Minibinder design against a Caenorhabditis remanei F-box associated protein

A tryptophan in a loop, between a stretch of strand and a helix, is the landmark of this site on the F-box associated domain-containing protein of Caenorhabditis remanei. The starting binder, 64 residues long, lays one of its strands alongside a target strand.

Target sequence: MEIDCKSVVLRKNLIWDMKWNVFLQKWIAMETNQNLEYLELDHRELNVFRHRVLYGIPHEVVDEGVKRVLKIRSDATQEIRGGIDIKRIDGKTATFFEYRTTRIQFLAMSVH

Starting binder: MSLKVVVNVNGKKYVLTLSAKNPRATIKGEDYIIEAVLEGDTLYLEQPGSRQVFSEDFEFELLQ

Here is the predicted structure of the unmutated complex.
């Protein structure tokens, strides 16, 4: 049996914005990481991510009045407001949002 | 039961095999250290320490 790893958490990794762009284009095309459902990134601000990483990638900025309950790690969920959506060629949506605990702020991606 | 993950750093490819029995791996290069830990269904990738080498070509791919 293989371990069904669906979540990746990056900490203190300095990754070039162009590399994130390529990563997402491959995911959108279902070329890599097809089973990925949750990702925590080293980016901190959603607007910066949108402008530096999502260039050339069709996306929707979801209104802050829209609330959604999204999966985070494993069996947990989080209610988020707004976010930015991208679509994979099979119709799955990845939503990027800012996630803050008491001591940590990061950007997360949840696939739904 | 194992997870295989490809990590590409600065043009160099590493294939890690992680499992509940062997949940940890360390990638050591000349200018970087990356620690990998598998915990449940979550893979953690981290560069330890306060001085981190900028990685121009960091990628990962989960193999199933």
């Amino acid at each position: 049996m293989e371990i069904d790893c669906k979540s990746v958490v990056l900490r203190k990794n300095l990754i070039w914005d162009m590399k994130w762009n390529v990563f997402l284009q491959k995911w959108i095309a279902m070329e890599t990481n097809q089973n990925l459902e949750y990702l925590e990134l080293d980016h901190r601000e959603l607007n910066v991510f949108r402008h530096r990483v999502l260039y050339g990638i069709p996306h929707e900025v979801v209104d802050e009045g829209v609330k959604r309950v999204l999966k985070i790690r494993s069996d947990a969920t989080q209610e988020i407001r707004g976010g930015i959506d991208i679509k994979r060629i099979d119709g799955k949506t990845a939503t990027f949002f800012e996630y803050r605990t008491t001591r940590i702020q990061f950007l997360a991606m949840s696939v739904h | 039961m194992s997870l295989k993950v490809v990590v590409n750093v600065n043009g160099k490819k590493y294939v890690l095999t992680l499992s509940a029995k062997n949940p940890r791996a360390t990638i050591k290069g000349e200018d970087y250290i990356i620690e990998a830990v598998l915990e449940g269904d979550t893979l953690y990738l981290e560069q330890p320490g306060s001085r981190q080498v900028f990685s121009e070509d960091f990628e990962f791919e989960l193999l199933q």

All structures and binding changes here are computed by a model, not measured. Each mutant is made from, and compared with, the best design so far, called the template. Mutated positions belong to the binder, and the residues they touch belong to the target.

The first mutant combines Q52P and E56M, at strand positions that only graze Leu14 and Trp16, respectively. Predicted affinity is essentially unchanged, and neither mutation is kept. Met56 packs against Asn13 and Ile15, but binder Phe60 loses Leu10, Phe23 and Leu39, so gains and losses may cancel.

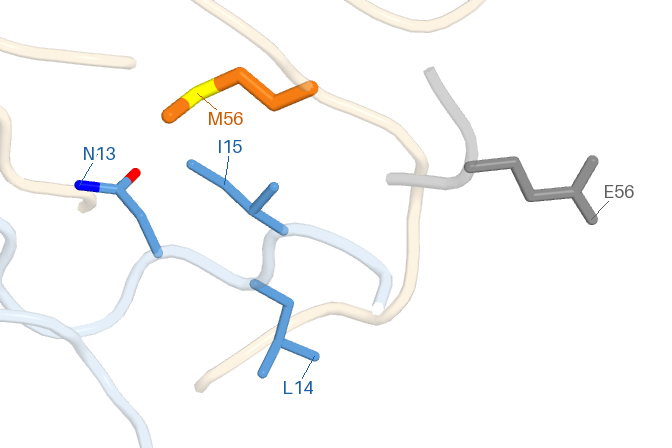
E56M near target Asn13, Leu14 and Ile15, with the old side chain gray, the new one orange and target residues blue. Each close-up shows one of several predicted models, with close polar atoms joined by dashes; only those that persist from model to model count as bonds in the text.

E56M returns with A20K and F60Y. Ala20, in a loop, skims Ile3, while Phe60, on the last strand, packs against Val8, Leu10, Phe23 and Leu39. Predicted affinity rises sharply, and this becomes the template. Lys20 rests on Met1 and Ile3, and Met56 on Ile15. Tyr60 lies against Cys5, Val8, Asn35 and Leu36, hydrogen-bonding to the backbones of Cys5 and Leu36, while binder Phe58 takes up Val8, Leu10 and Phe23. The tyrosine hydroxyl plausibly anchors one ring and leaves the hydrophobic patch to the other, though no mutation is tested alone.

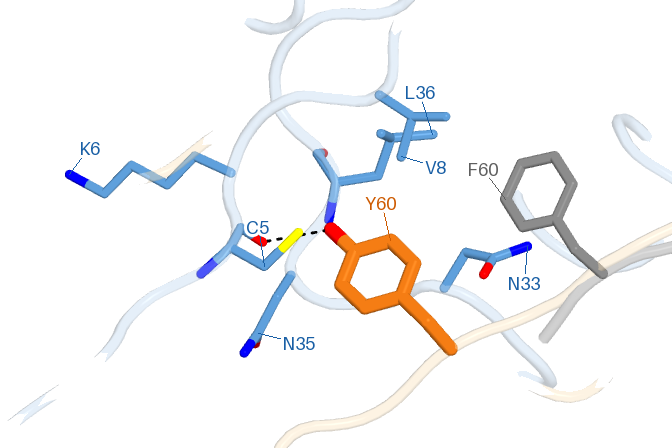
F60Y with target Cys5, Lys6, Val8, Asn33, Asn35 and Leu36.

S19T and S55D alter two loops. Ser19 has no lasting target contact, and Ser55 brushes Trp16 and Lys19. The calculation favors the pair, and both join the template. Asp55 packs on Trp16 and forms a salt bridge with Lys19, already the partner of binder Asp57. Thr19 stays out of contact, so the added charge pairing is the likelier cause.

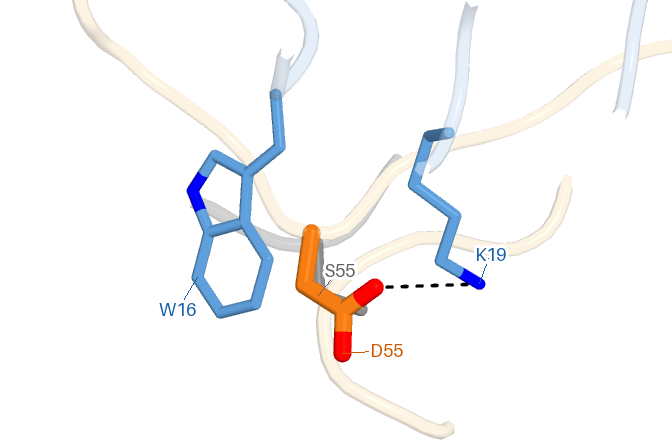
S55D with target Trp16 and Lys19.

T42N, E46K and Q47S lie on the pairing strand, where Thr42 touches Ser7 and Val9, Glu46 touches Arg11, and Gln47 touches Lys12. Predicted affinity falls, and the template stands. Ser47 preserves its contacts, but Asn42 turns to Arg73 and Lys46 hardly reaches Arg11. Losing a strand-friendly threonine and placing a positive charge near arginine could both contribute.

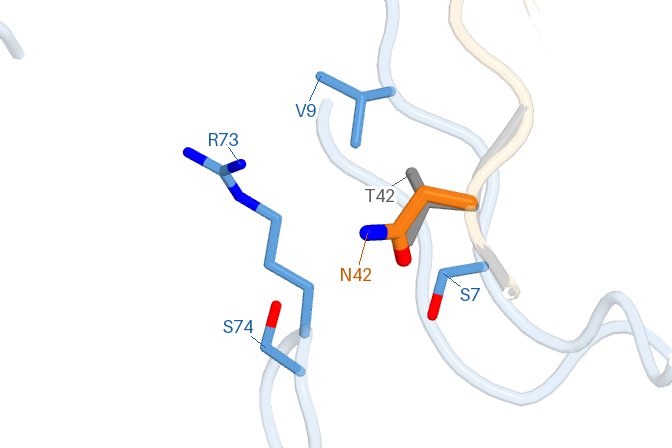
T42N with target Ser7, Val9, Arg73 and Ser74.

In L18W with Q52M, the leucine barely reaches Ile3 and the glutamine now pairs through its backbone with Lys12 and Leu14. The mutant is strongly disfavored by the calculation and dropped. No reliable pose emerges. Tryptophan may be too bulky for the binder's own fold, but the contacts cannot settle this.

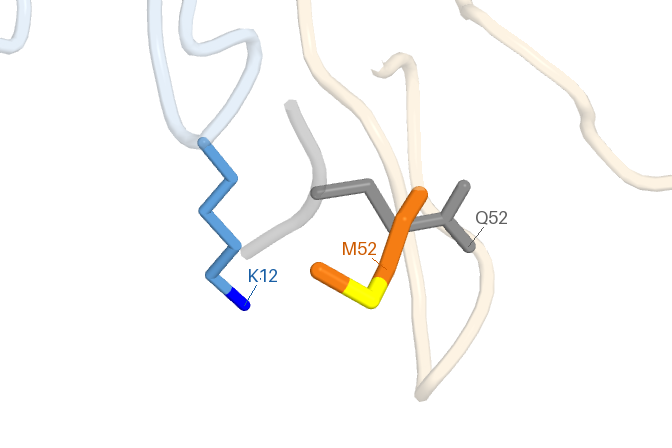
Q52M overlaid on the template's pose, with target Lys12.

L43R and F54Y change two strand residues. Leu43 packs on Val8 and shares backbone hydrogen bonds with Ser7 and Val9, while Phe54 packs on Asn13 and pairs with Leu14 and Trp16. Predicted affinity falls steeply, so neither is retained. The model cannot place the binder with confidence, perhaps because charge or a hydroxyl is costly in these hydrophobic positions.

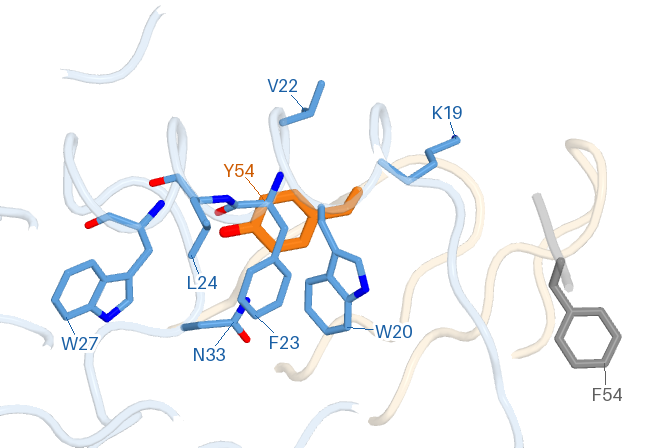
F54Y overlaid on the template's pose, with target Lys19, Trp20, Phe23 and their neighbors.

M1I, L43W and L62K replace Met1 on Ile3, Leu43 on Val8, and Leu62 on Ile3 and Asp4. The calculation strongly disfavors the set, which is discarded. The binding mode becomes uncertain. Tryptophan could crowd the paired strands, although the changes near Ile3 may also matter.

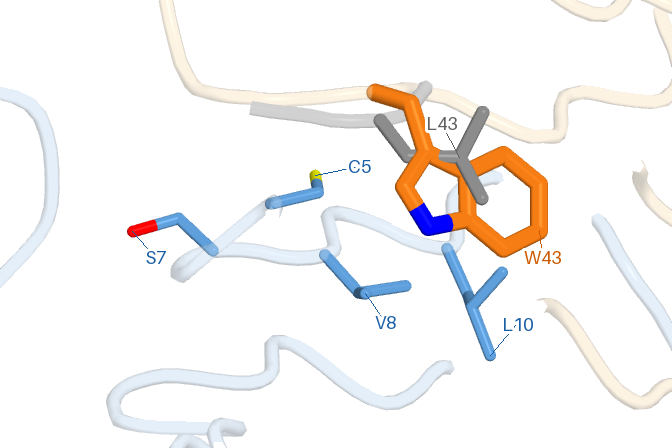
L43W with target Cys5, Ser7, Val8 and Leu10.

D57E comes with F58Q. Asp57 forms a salt bridge with Lys19, and Phe58 contacts Val8, Leu10, Ile15, Trp20 and Phe23. Predicted affinity drops sharply, leaving the template as it is. No dependable pose is found. Glutamate preserves the charge, so the stronger suspect is polar glutamine on the hydrophobic patch.

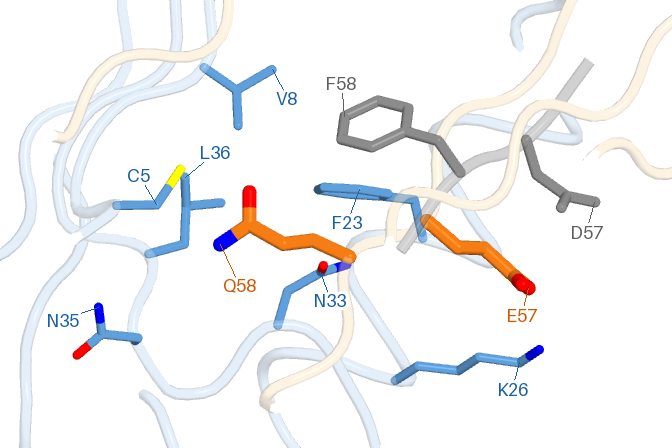
F58Q and D57E overlaid on the template's pose, with target Val8, Phe23, Lys26 and nearby residues.

I34H and D41E affect a strand residue grazing Asn13 and a loop residue whose backbone bonds to Lys6 and Ser7. This mutant is disfavored by the calculation and set aside. His34 gains a hydrogen bond to Asn13, but the longer Glu41 brings its charge close to Asp4 and Asp75, where repulsion may outweigh the gain.

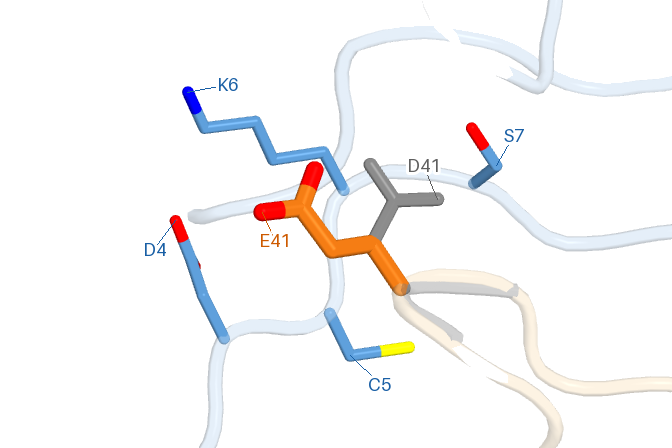
D41E with target Asp4, Cys5, Lys6 and Ser7.

Q52R and F58Y revisit the glutamine paired with Lys12 and Leu14 and the ring on the hydrophobic patch. Predicted affinity falls a long way, and both are rejected. Tyr58 retains only Ile15, Arg52 loses the backbone pairing, and binder Phe54 loses hydrogen bonds to Leu14 and Trp16. The patch may have no room or partner for a hydroxyl.

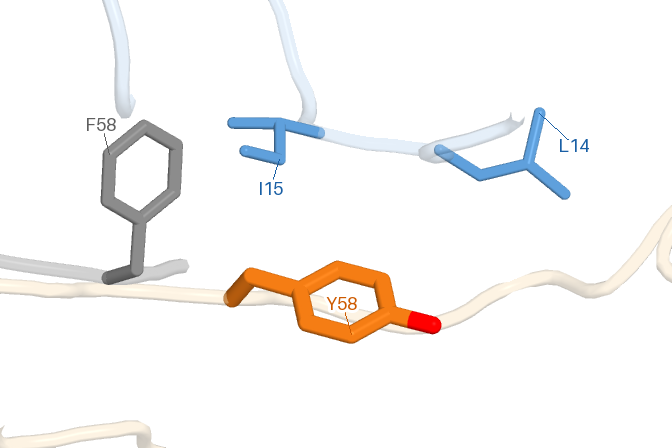
F58Y with target Leu14 and Ile15, the old binder overlaid on the new pose.

L43F, D55E and E59R replace residues touching Val8, Trp16 and Lys19, and Thr32, respectively. The calculation disfavors them, and the template is unchanged. All keep their partners, including the salt bridge at position 55, so direct contacts explain little. Elsewhere, binder Phe54 loses its backbone pairing with Leu14, suggesting a subtle shift.

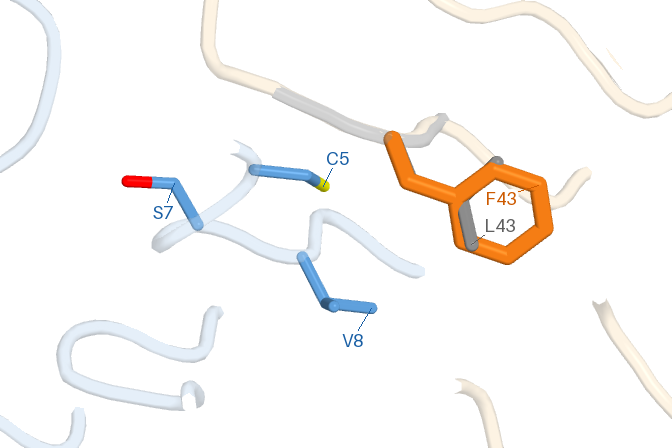
L43F with target Cys5, Ser7 and Val8.

L18E is joined with D41E, changing the leucine that skims Ile3 and the aspartate bonded to Lys6 and Ser7. Predicted affinity falls heavily, and the pair is dropped. The pose is unresolved. Since the earlier D41E mutant still docked, suspicion falls on a charge at position 18, which may support the binder's core.

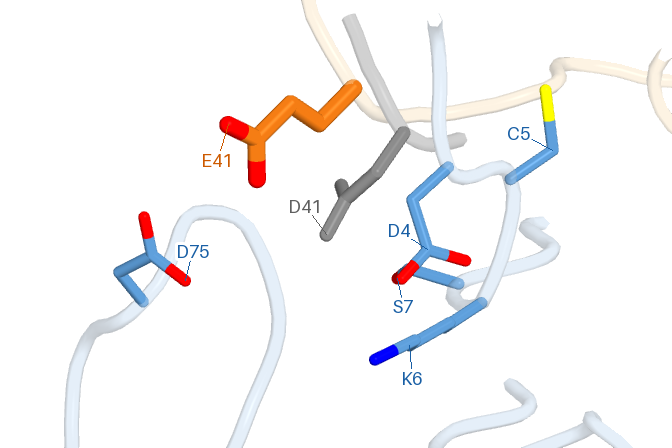
D41E with target Asp4, Cys5, Lys6, Ser7 and Asp75.

S2L, L43A and P48A combine light contacts, Ser2 with Ile3 and Pro48 with Lys12, and the leucine on Val8. The mutant is strongly disfavored by the calculation and goes no further. Ala43 keeps its backbone bonds but loses Val8, Leu2 and Ala48 make no stable contact, and binder Val53 and Phe54 release Leu14. Strand pairing probably needs side-chain packing to support it.

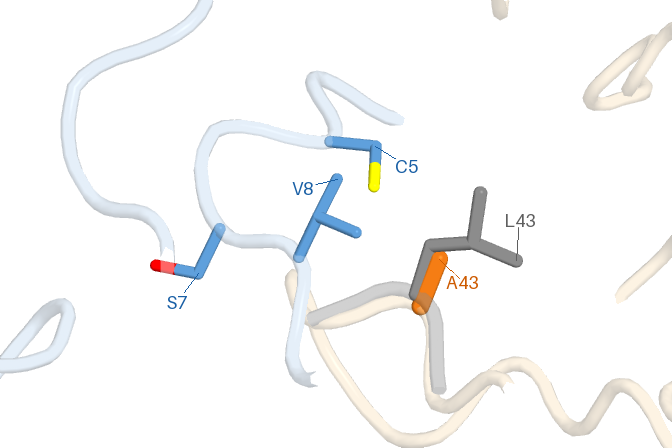
L43A with target Cys5, Ser7 and Val8.

K20Y, Q47N and D55S alter Lys20 on Met1 and Ile3, Gln47 on Lys12, and Asp55 on Trp16 and Lys19. Predicted affinity falls, so none is kept. Tyr20 loses Met1, Asn47 loses Lys12, and Ser55 loses the salt bridge. This fits a useful role for Asp55 without isolating it.

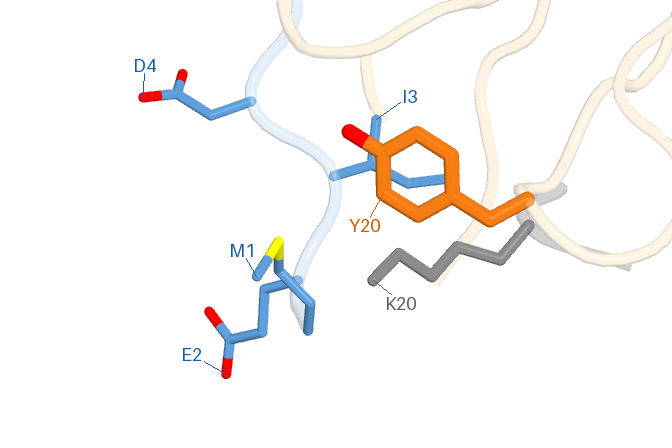
K20Y with target Met1, Glu2, Ile3 and Asp4.

F58L and E59D shrink the ring on the hydrophobic patch and its neighbor on Thr32. The calculation disfavors this mutant by a wide margin, and it is discarded. Asp59 adds a hydrogen bond to the Asn33 backbone, but Leu58 retains only Val8 from the patch. Hydrophobicity alone seems insufficient without the ring's size and shape.

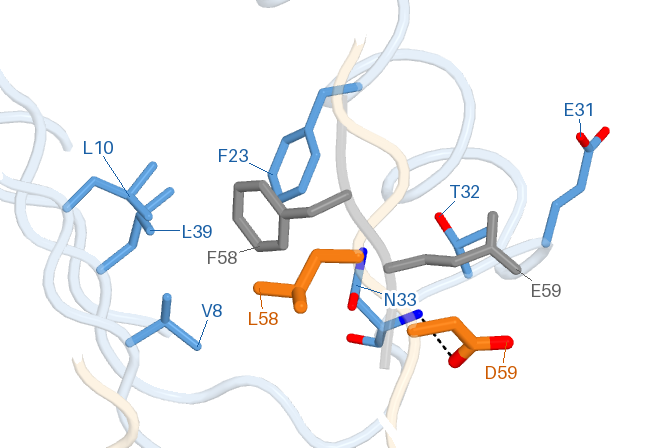
F58L and E59D with target Val8, Leu10, Phe23, Thr32, Asn33 and Leu39.

L18S and L45I change the leucine near Ile3 and one that packs on Leu10 while pairing with Val9 and Arg11. Predicted affinity falls sharply, and the template stays. No trustworthy pose results. Isoleucine's branching may fit poorly, but every replacement of Leu18 has accompanied a lost pose, hinting at a role in folding.

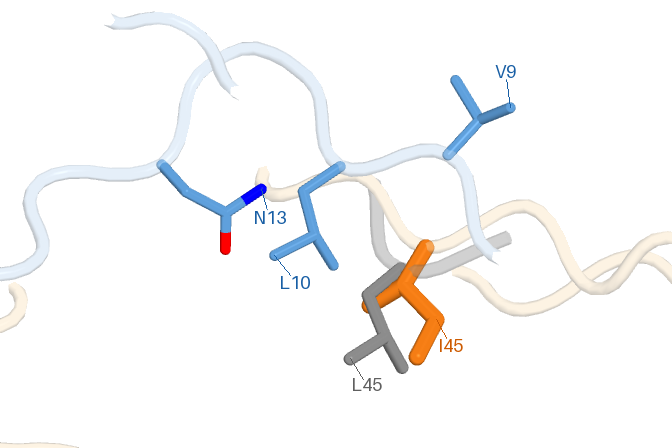
L45I with target Val9, Leu10 and Asn13.

The best design overall is the third mutant, carrying S19T, A20K, S55D, E56M and F60Y. Its modelled interface is confident, and its predicted affinity is far above that of the start.

Final binder: MSLKVVVNVNGKKYVLTLTKKNPRATIKGEDYIIEAVLEGDTLYLEQPGSRQVFDMDFEYELLQ

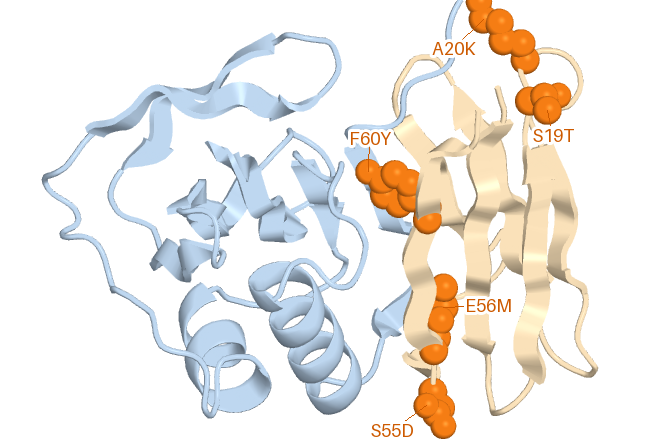
The final complex, with the target pale blue, the binder pale orange and side chains that differ from the start as orange spheres.

The predictions favor a binder that pairs its backbone with the target from Lys6 to Trp16, supported by Leu43 on target Val8 and Leu45 on target Leu10. They favor phenylalanine at binder position 58 for the patch formed by target Val8, Leu10, Ile15, Trp20 and Phe23, and tyrosine at 60 to reach the backbones of target Cys5 and Leu36. Aspartates at binder positions 55 and 57 suit target Lys19, while Met56 and Lys20 add packing on target Ile15 and the target's N terminus.

Because the mutations come in groups, the cautions are inferences. The predictions argue against polar or smaller side chains at binder position 58, against charged, tiny or aromatic replacements for Leu43, and against lengthening Asp41 toward target Asp4 and Asp75. They also favor leaving binder Leu18 and Gln52 in place, even though Leu18 scarcely meets the target.